A binder to this ASCH domain-containing protein has to cover exposed isoleucine, proline and tryptophan side chains that lie among arginines and open stretches of backbone. The chemical problem is to shield the nonpolar surface from water without leaving the neighbouring polar groups short of partners.

Target sequence: MAIITFSLTRDELLSGQKTVTRRDWKPSHMANWQRWYDEGRHIHDAYDRIPIAGGSKIAEIRLTERPYWEALENMPKDDLQAEGGMADSLEQFYDLVGLPPSHEVAVVRFELVEAEVAVC

Starting design, an 88-residue minibinder: MKEKIKKLLYNLPPELYKVFKKAFINAMGSDTKETHEQFESLYLDMTAFDNLSKEEIEKILKNMKKDKLSKKSKKYLKKIEKEVEINN

Co-folded model of the target and the binder:
């Protein structure tokens, strides 16, 4: 069971709006996530920050498909809302992540299984 | 410069790596095979450090200083502290 952090989109994760996240991972880290998925380990812990910095578990997520590489320019427009709605356009999203459109990132798709904090 | 601080934390010398791992496991509340695997995975995840505040970085450093450190390791941590002050 891995840990993944959602420091900027905590509320959107907890509401169930956020169902995808893009991460500038190293290939070795992506290989771990892909291996876990292939082994049937689809549930992971969501934290608001890394534990050594005072972070806490806030939810469990279930991966809905195998993590994959995708250039930012190939991001579907519907993912703007699914990422948490922090950007209104793809151009704004590229600026927020600070990466060029040709840059390949890990795409992780998931659904909320259980929130550790109530959302009302 | 947040990138420079991230580079220093990502490239800890062996003594400091062990201390950082110990501090992480203590923060998790248990010393198990799973918490060791979670540390290894998180340390490879460079994005986990992207949004740390000055206060959060200082908390990490404070936790690492709980152990007795060599002069070399103390100097390395002081280098990180210096970068935190410059960039905040």
């Amino acid at each position: 069971m891995a840990i993944i952090t959602f420091s900027l989109t905590r509320d959107e994760l907890l509401s169930g709006q956020k169902t995808v996240t893009r991460r500038d991972w190293k290939p070795s880290h992506m290989a771990n996530w892909q291996r876990w998925y292939d082994e049937g380990r689809h549930i992971h812990d969501a934290y608001d920050r890394i534990p050594i910095a005072g972070g806490s578990k806030i939810a469990e997520i279930r991966l809905t498909e195998r993590p994959y590489w995708e250039a930012l320019e190939n991001m579907p427009k519907d993912d703007l809302q699914a990422e948490g709605g922090m950007a209104d356009s793809l151009e704004q999203f590229y600026d927020l992540v600070g990466l060029p459109p040709s840059h390949e990132v890990a795409v992780v798709r998931f659904e909320l299984v259980e929130a550790e904090v109530a959302v009302c | 410069m947040k990138e420079k601080i991230k580079k220093l934390l990502y490239n800890l010398p062996p003594e400091l790596y062990k201390v950082f791992k110990k501090a992480f496991i203590n923060a998790m509340g248990s010393d198990t095979k799973e918490t060791h695997e979670q540390f290894e995975s998180l340390y490879l995840d460079m994005t986990a450090f992207d949004n740390l505040s000055k206060e959060e970085i200082e908390k990490i450093l404070k936790n690492m200083k709980k152990d007795k450190l060599s002069k070399k390791s103390k100097k390395y941590l002081k280098k990180i502290e210096k970068e935190v002050e410059i960039n905040n």

All structures here are predicted, and every effect comes from comparing computed interfaces rather than from measurement. Each mutant is built on, and judged against, the parent sequence, meaning the best design up to that point.

Relative to the parent sequence, E37R/K59N makes the predicted interaction with the target weaker. The mutant cannot be placed with confidence, so only the old contacts offer clues. Binder Glu37, in helix 3, lies at the edge of target Arg41, and Lys59, in helix 4, grazes target Ile52, Ala53 and Gly54. An arginine at 37 would bring like charges together, a plausible cost, though the asparagine may also contribute. Neither mutation is kept.

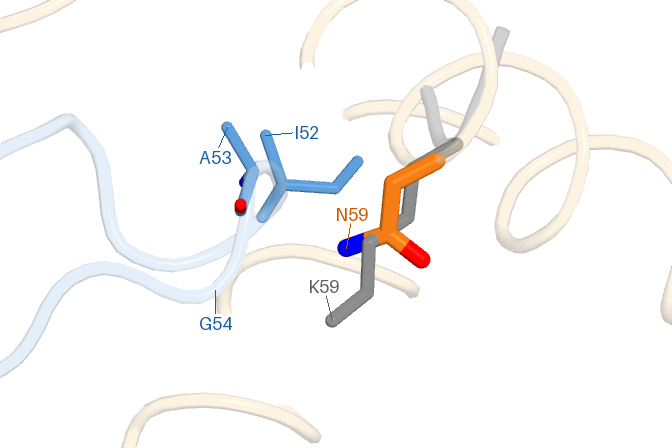
K59N beside target Ile52, Ala53 and Gly54, with the old side chain in gray, the new one in orange and target residues in blue. Each close-up shows one of several predicted models, with close polar atoms joined by dashes; the description keeps to bonds found in a majority of the models.

In the Y10R/A23S mutant, the binder's modelled hold on the target is essentially unchanged. Position 10, in helix 1, has no steady target contact as either tyrosine or arginine. In helix 2, Ser23 rests on target Ile52 as the alanine does, and binder Phe24 picks up target Ile3. Exchanging one small side chain for another seems to disturb little, and the parent sequence stays.

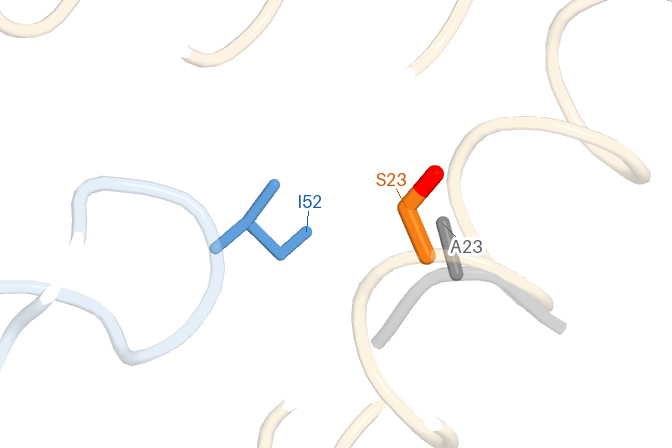
A23S next to target Ile52.

The A27K mutant is predicted to show stronger binding than the parent sequence. The helix 2 lysine lies against target Pro51 like the alanine before it, and its long hydrocarbon stem may cover the ring while leaving the charge in water. Elsewhere, binder Asp45 gains a salt bridge with target Arg23, Ser41 a hydrogen bond to the backbone of target Ile3, and Phe24 a contact with target Ile52. Binder Ala23 and Asn63 lose their contacts with that isoleucine, and Met46 leaves target Lys26. The benefit may therefore come from a resettling of the whole interface. A27K is carried forward.

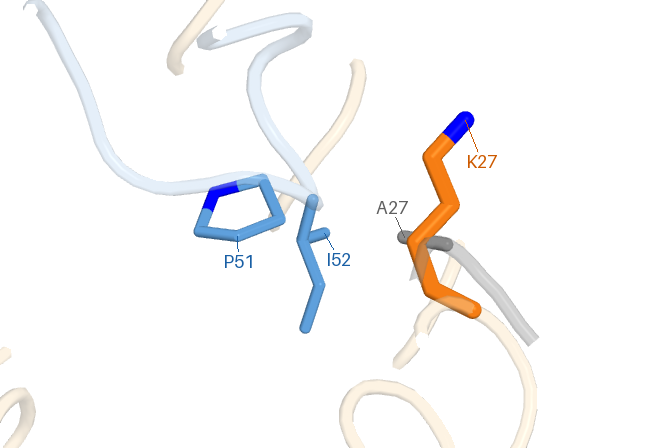
A27K with target Pro51 and Ile52.

Against the target, the Q38F/D45S form is predicted to perform far worse than the parent sequence. No reliable complex emerges. Binder Gln38, in helix 3, hydrogen-bonds to the backbone of target Met1 and leans on Ile3, while Asp45, in the following loop, pairs with target Arg23 and hydrogen-bonds to Trp25. A phenyl ring cannot replace the glutamine's hydrogen bond, and serine has no charge to offer the arginine. Either loss could explain the result, and both mutations are dropped.

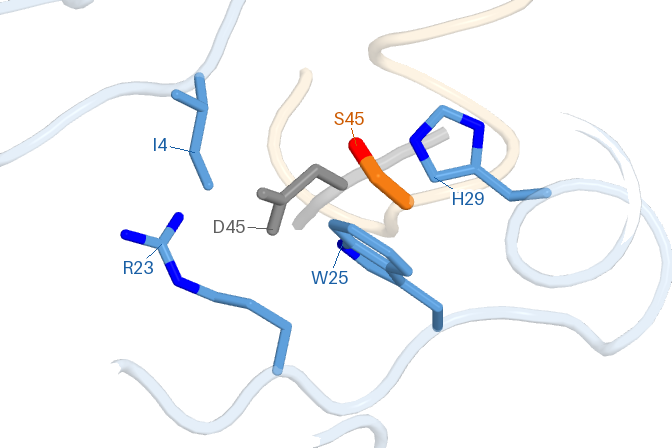
D45S among target Ile4, Arg23, Trp25 and His29.

Should the binder carry M28F/L42F, its predicted affinity for the target will fall sharply. In the parent sequence, Met28 of helix 2 touches target Pro51, and Leu42 of helix 3 sits against target Ile3 and Ile50. Both replacements are hydrophobic, yet the model finds no convincing binding position. Rigid rings may not fit where the more pliable aliphatic chains do, though the two effects cannot be separated. The pair is discarded.

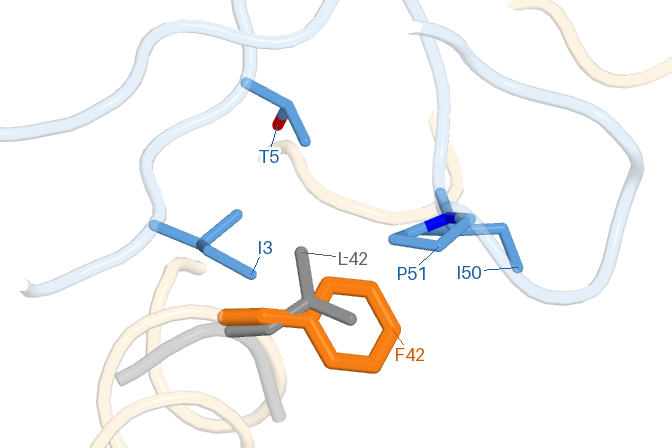
L42F near target Ile3, Thr5, Ile50 and Pro51.

Compared with the parent sequence, L44F/N51G strengthens the computed interaction. Binder Phe44, in helix 3, keeps the leucine's contact with target His29 and may offer the histidine ring a broader, flatter partner. Loop position 51 only brushes the target near Ser7, before and after, but glycine could let the loop bend more easily. Binder Asp45 adds packing against target Arg23 and a backbone hydrogen bond to Trp25, and binder Leu52 reaches target Ala53. Both mutations join the parent sequence, with their shares of the gain unresolved.

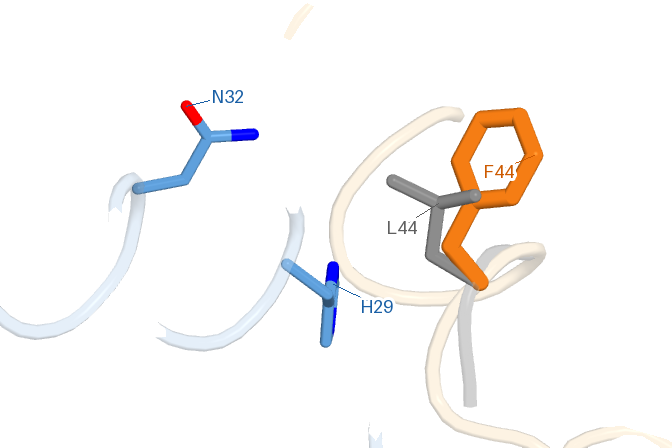
L44F beside target His29 and Asn32.

In the T47E/A48F mutant, the binder's predicted grip is much weaker. Binder Thr47, in the loop, hydrogen-bonds to and lies against target Arg23, while Ala48 just reaches target Thr5 and Ile50. Glutamate might seem a natural partner for arginine, but the mutant has no dependable placement. The longer acid or the bulky ring may crowd the loop, and neither is retained.

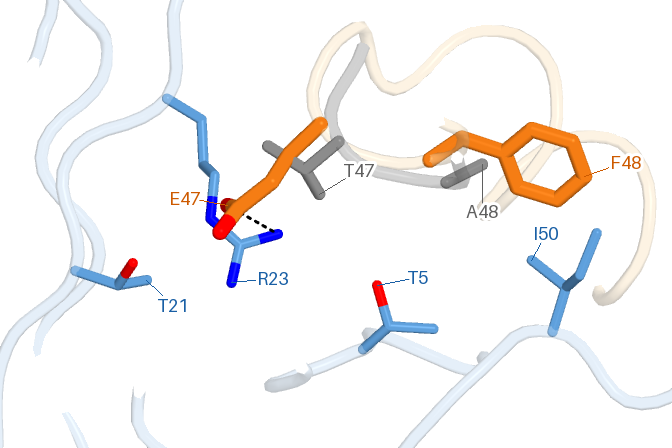
T47E/A48F with target Thr5, Thr21, Arg23 and Ile50.

The A23R/F44Q mutant is expected to bind more weakly than the parent sequence. Binder position 23 remains at the fringe of target Ile52, and Gln44 still meets target His29, though without an aromatic face. Binder Tyr10 and Ile60 gain contacts with target Lys26 and Ile52, respectively, but the Asp45 and Leu52 contacts that arrived with L44F/N51G disappear. That fits a useful role for Phe44, without excluding a cost from the new arginine. The parent sequence stands.

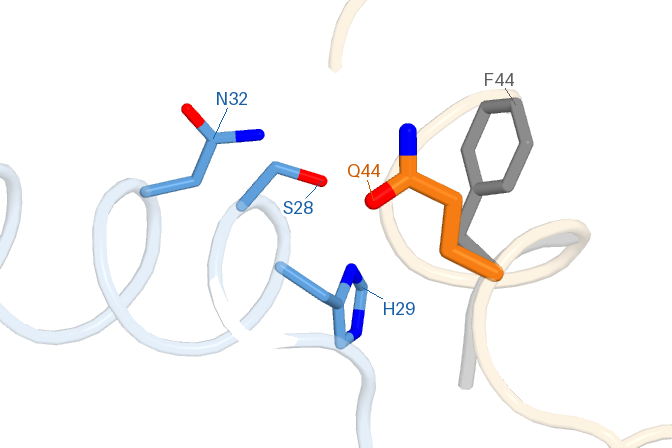
F44Q alongside target Ser28, His29 and Asn32.

The D45E/F49M form fares far worse in the model than the parent sequence. Its position on the target is uncertain. Glutamate preserves the charge of binder Asp45 but adds a methylene, which could spoil the joint fit to target Arg23 and Trp25. Methionine removes the ring that binder Phe49 lays on target Ile50. Either loop mutation may be responsible, and both are left behind.

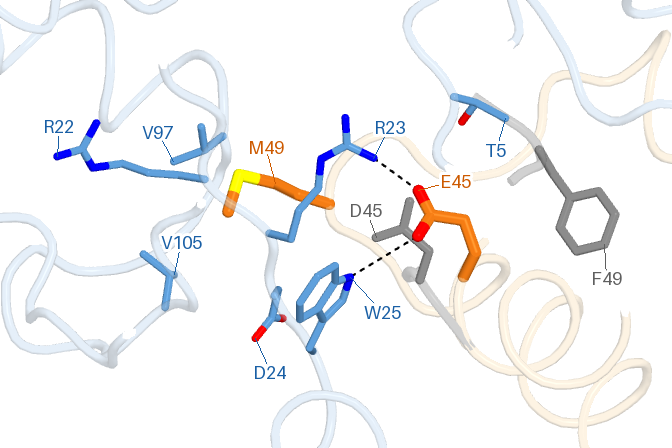
D45E/F49M with nearby target residues including Thr5, Arg23, Asp24 and Trp25.

Should the binder carry D45N alone, its computed affinity will drop steeply. Asparagine is nearly the size of aspartate and can still form hydrogen bonds, but it cannot make the salt bridge with target Arg23, and no trustworthy complex is found. This single mutation suggests that the charge matters. The serine and glutamate mutants, although each carries a second change, are consistent with a need for a short carboxylate. Asp45 stays.

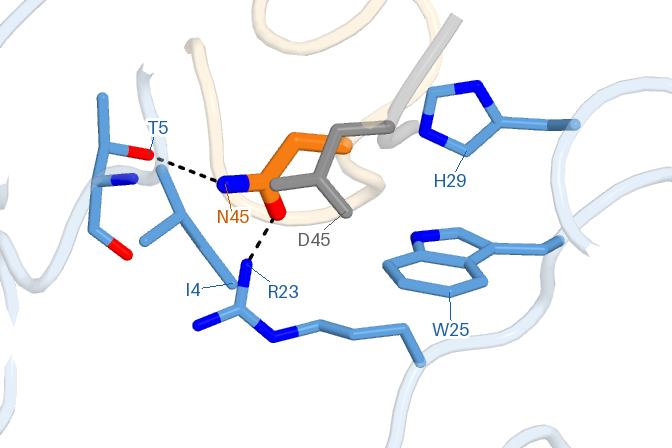
D45N among target Ile4, Thr5, Arg23, Trp25 and His29.

Relative to the parent sequence, S41L/A48V greatly weakens the predicted interaction. Binder Ser41, in helix 3, nestles against target Ala2 and Trp36 and hydrogen-bonds to the backbone of Ile3. Leucine removes the hydroxyl and needs more room, while valine enlarges Ala48 near target Thr5 and Ile50. Crowding at either site is plausible, but the model cannot settle on a placement that would show it. Neither mutation is adopted.

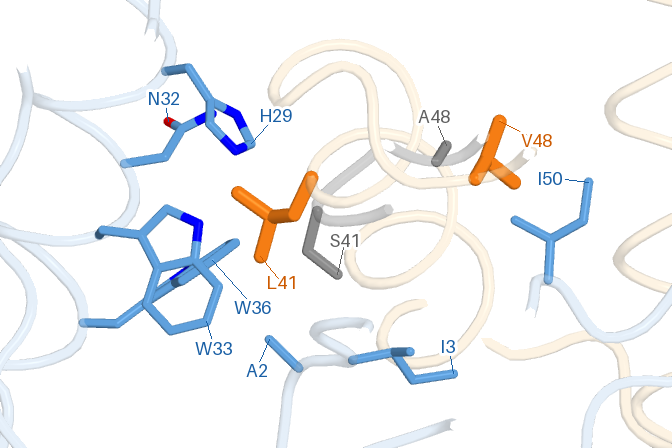
S41L/A48V laid onto the parent sequence's pose, with target residues including Ala2, Ile3, Trp36 and Ile50.

In the F24Y mutant, the binder's modelled hold is far weaker. Binder Phe24, in helix 2, covers target Pro51 and Ile52, and adding one hydroxyl leaves the binding position unresolved. A polar group on this nonpolar patch may lose its water without finding a partner. The phenylalanine remains.

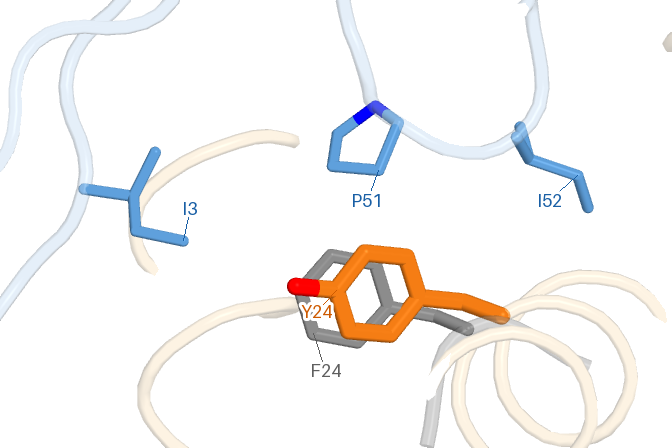
F24Y by target Ile3, Pro51 and Ile52.

The L42I/T47S mutant is predicted to bind more strongly than the parent sequence. Binder Leu42 at this stage touches only target Ile50, whereas isoleucine spans both Ile3 and Ile50, suggesting a better fit for its branching. Ser47 still rests on target Arg23 but lacks the threonine's hydrogen bond. Binder Asp50 gains target Leu8 and Ile60 gains target Ile52, while Asp45 gives up its packing on the arginine and its backbone hydrogen bond, and Leu52 leaves target Ala53. Those lost contacts are evidently dispensable in this setting. Both mutations are carried forward, with no way to credit either alone.

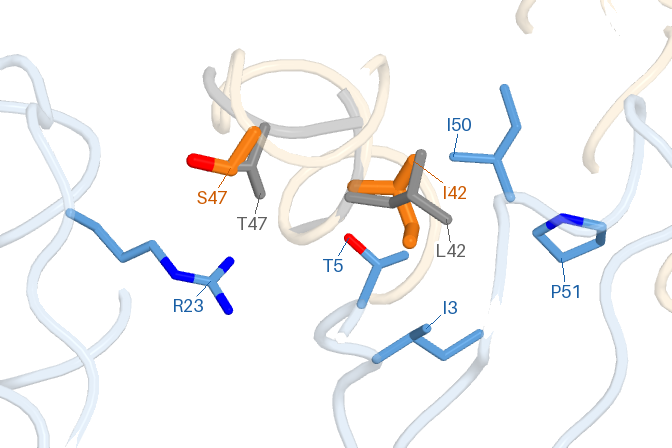
L42I/T47S with target Ile3, Thr5, Arg23, Ile50 and Pro51.

Against the target, F24Y/Q38D is computed to perform far worse than the parent sequence. Binder Tyr24 still covers target Pro51 and Ile52, so its contacts reveal no cost. The shorter Asp38 keeps touching target Ile3 but loses the hydrogen bond to the Met1 backbone. Binder Lys27 slides from target Pro51 to Ile52, Ser41 leaves target Trp33, and Ile60 leaves target Ile52. Since F24Y is already damaging alone, the aspartate's share is unclear. Both are set aside.

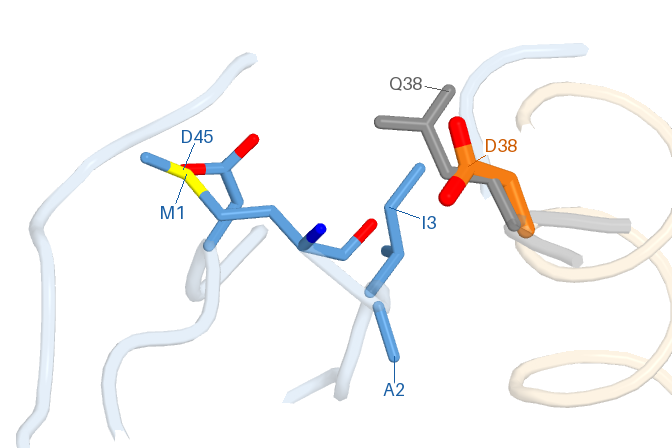
Q38D near target Met1, Ala2, Ile3 and Asp45.

Should the binder carry L52I/E56Y, its expected affinity will fall a long way. Binder loop residue 52 moves from target Arg49 to Ile50 and Ala53. In helix 4, Tyr56 touches target Ala53 and Gly54 but forfeits the glutamate's salt bridge to Arg49. Binder Ser47 trades packing on target Arg23 for a hydrogen bond, and Ser41 and Lys59 lose target Trp33 and Ala53, respectively. Both mutated residues withdraw from target Arg49, a likely reason for the decline, and neither mutation is kept.

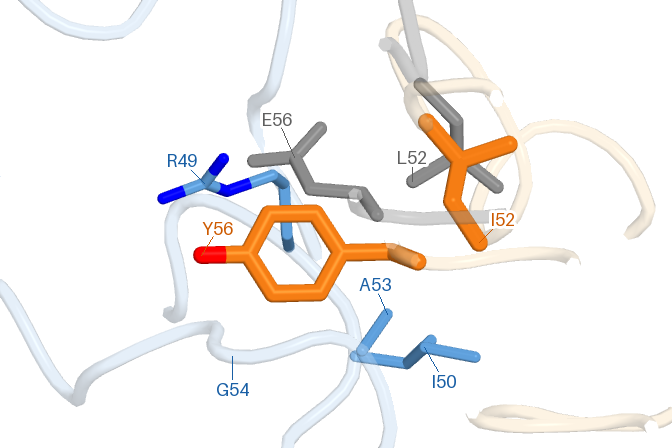
L52I/E56Y with target Arg49, Ile50, Ala53 and Gly54.

Compared with the parent sequence, E40V/M46E makes the predicted interaction stronger. Binder position 40, in helix 3, only skims target His29 and Asn32 with either side chain, and loop position 46 has no lasting contact before or after. The contacts do not explain this gain. Both mutations are retained.

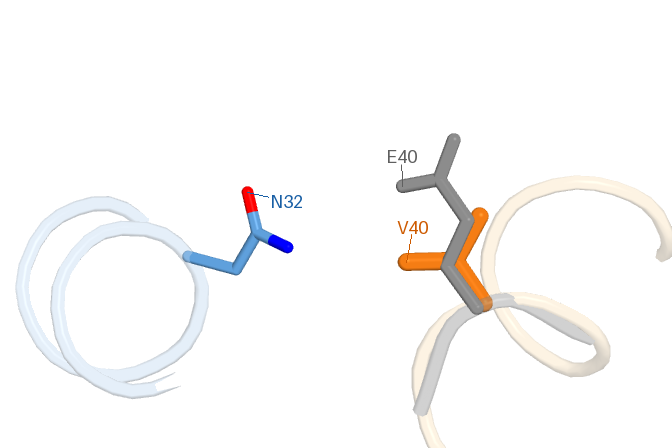
E40V next to target Asn32.

The best design overall carries A27K/E40V/L42I/L44F/M46E/T47S/N51G. Its interface is confidently modelled, and it is predicted to bind far better than the starting design.

Final sequence: MKEKIKKLLYNLPPELYKVFKKAFINKMGSDTKETHEQFVSIYFDESAFDGLSKEEIEKILKNMKKDKLSKKSKKYLKKIEKEVEINN

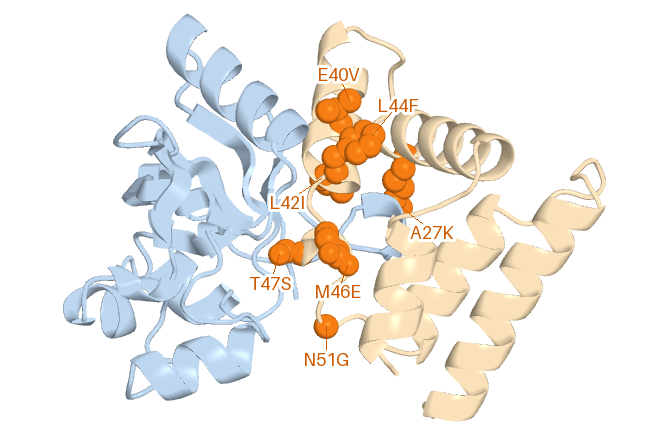
The final complex, with the target in pale blue, the binder in pale orange and the side chains that differ from the start as orange spheres.

The predictions favor a binder that fits nonpolar side chains over target Ile3, Ile50, Pro51 and Ile52. Binder Phe24 is clearly preferred to tyrosine, and Lys27 to alanine. Phe20, Met28, Ile42, Phe49 and Ile60 complete this cover, and Phe44 meets target His29.

Around that patch, the predictions favor acids facing the target's arginines. The best evidence is for binder Asp45, a short carboxylate serving both target Arg23 and Trp25. Binder Glu56 pairs with target Arg49 and Glu37 with target Arg41, while Gln38 and Ser41 hydrogen-bond to the target's N-terminal backbone, though these four positions are tested only in double mutants.

The clearest things to avoid, as modelled, are neutralizing binder position 45 and adding a hydroxyl to the ring at 24. Paired mutations also counsel against rings at 28 and 42, larger side chains at 41, 47 and 48, and removing the acids at 37 and 56.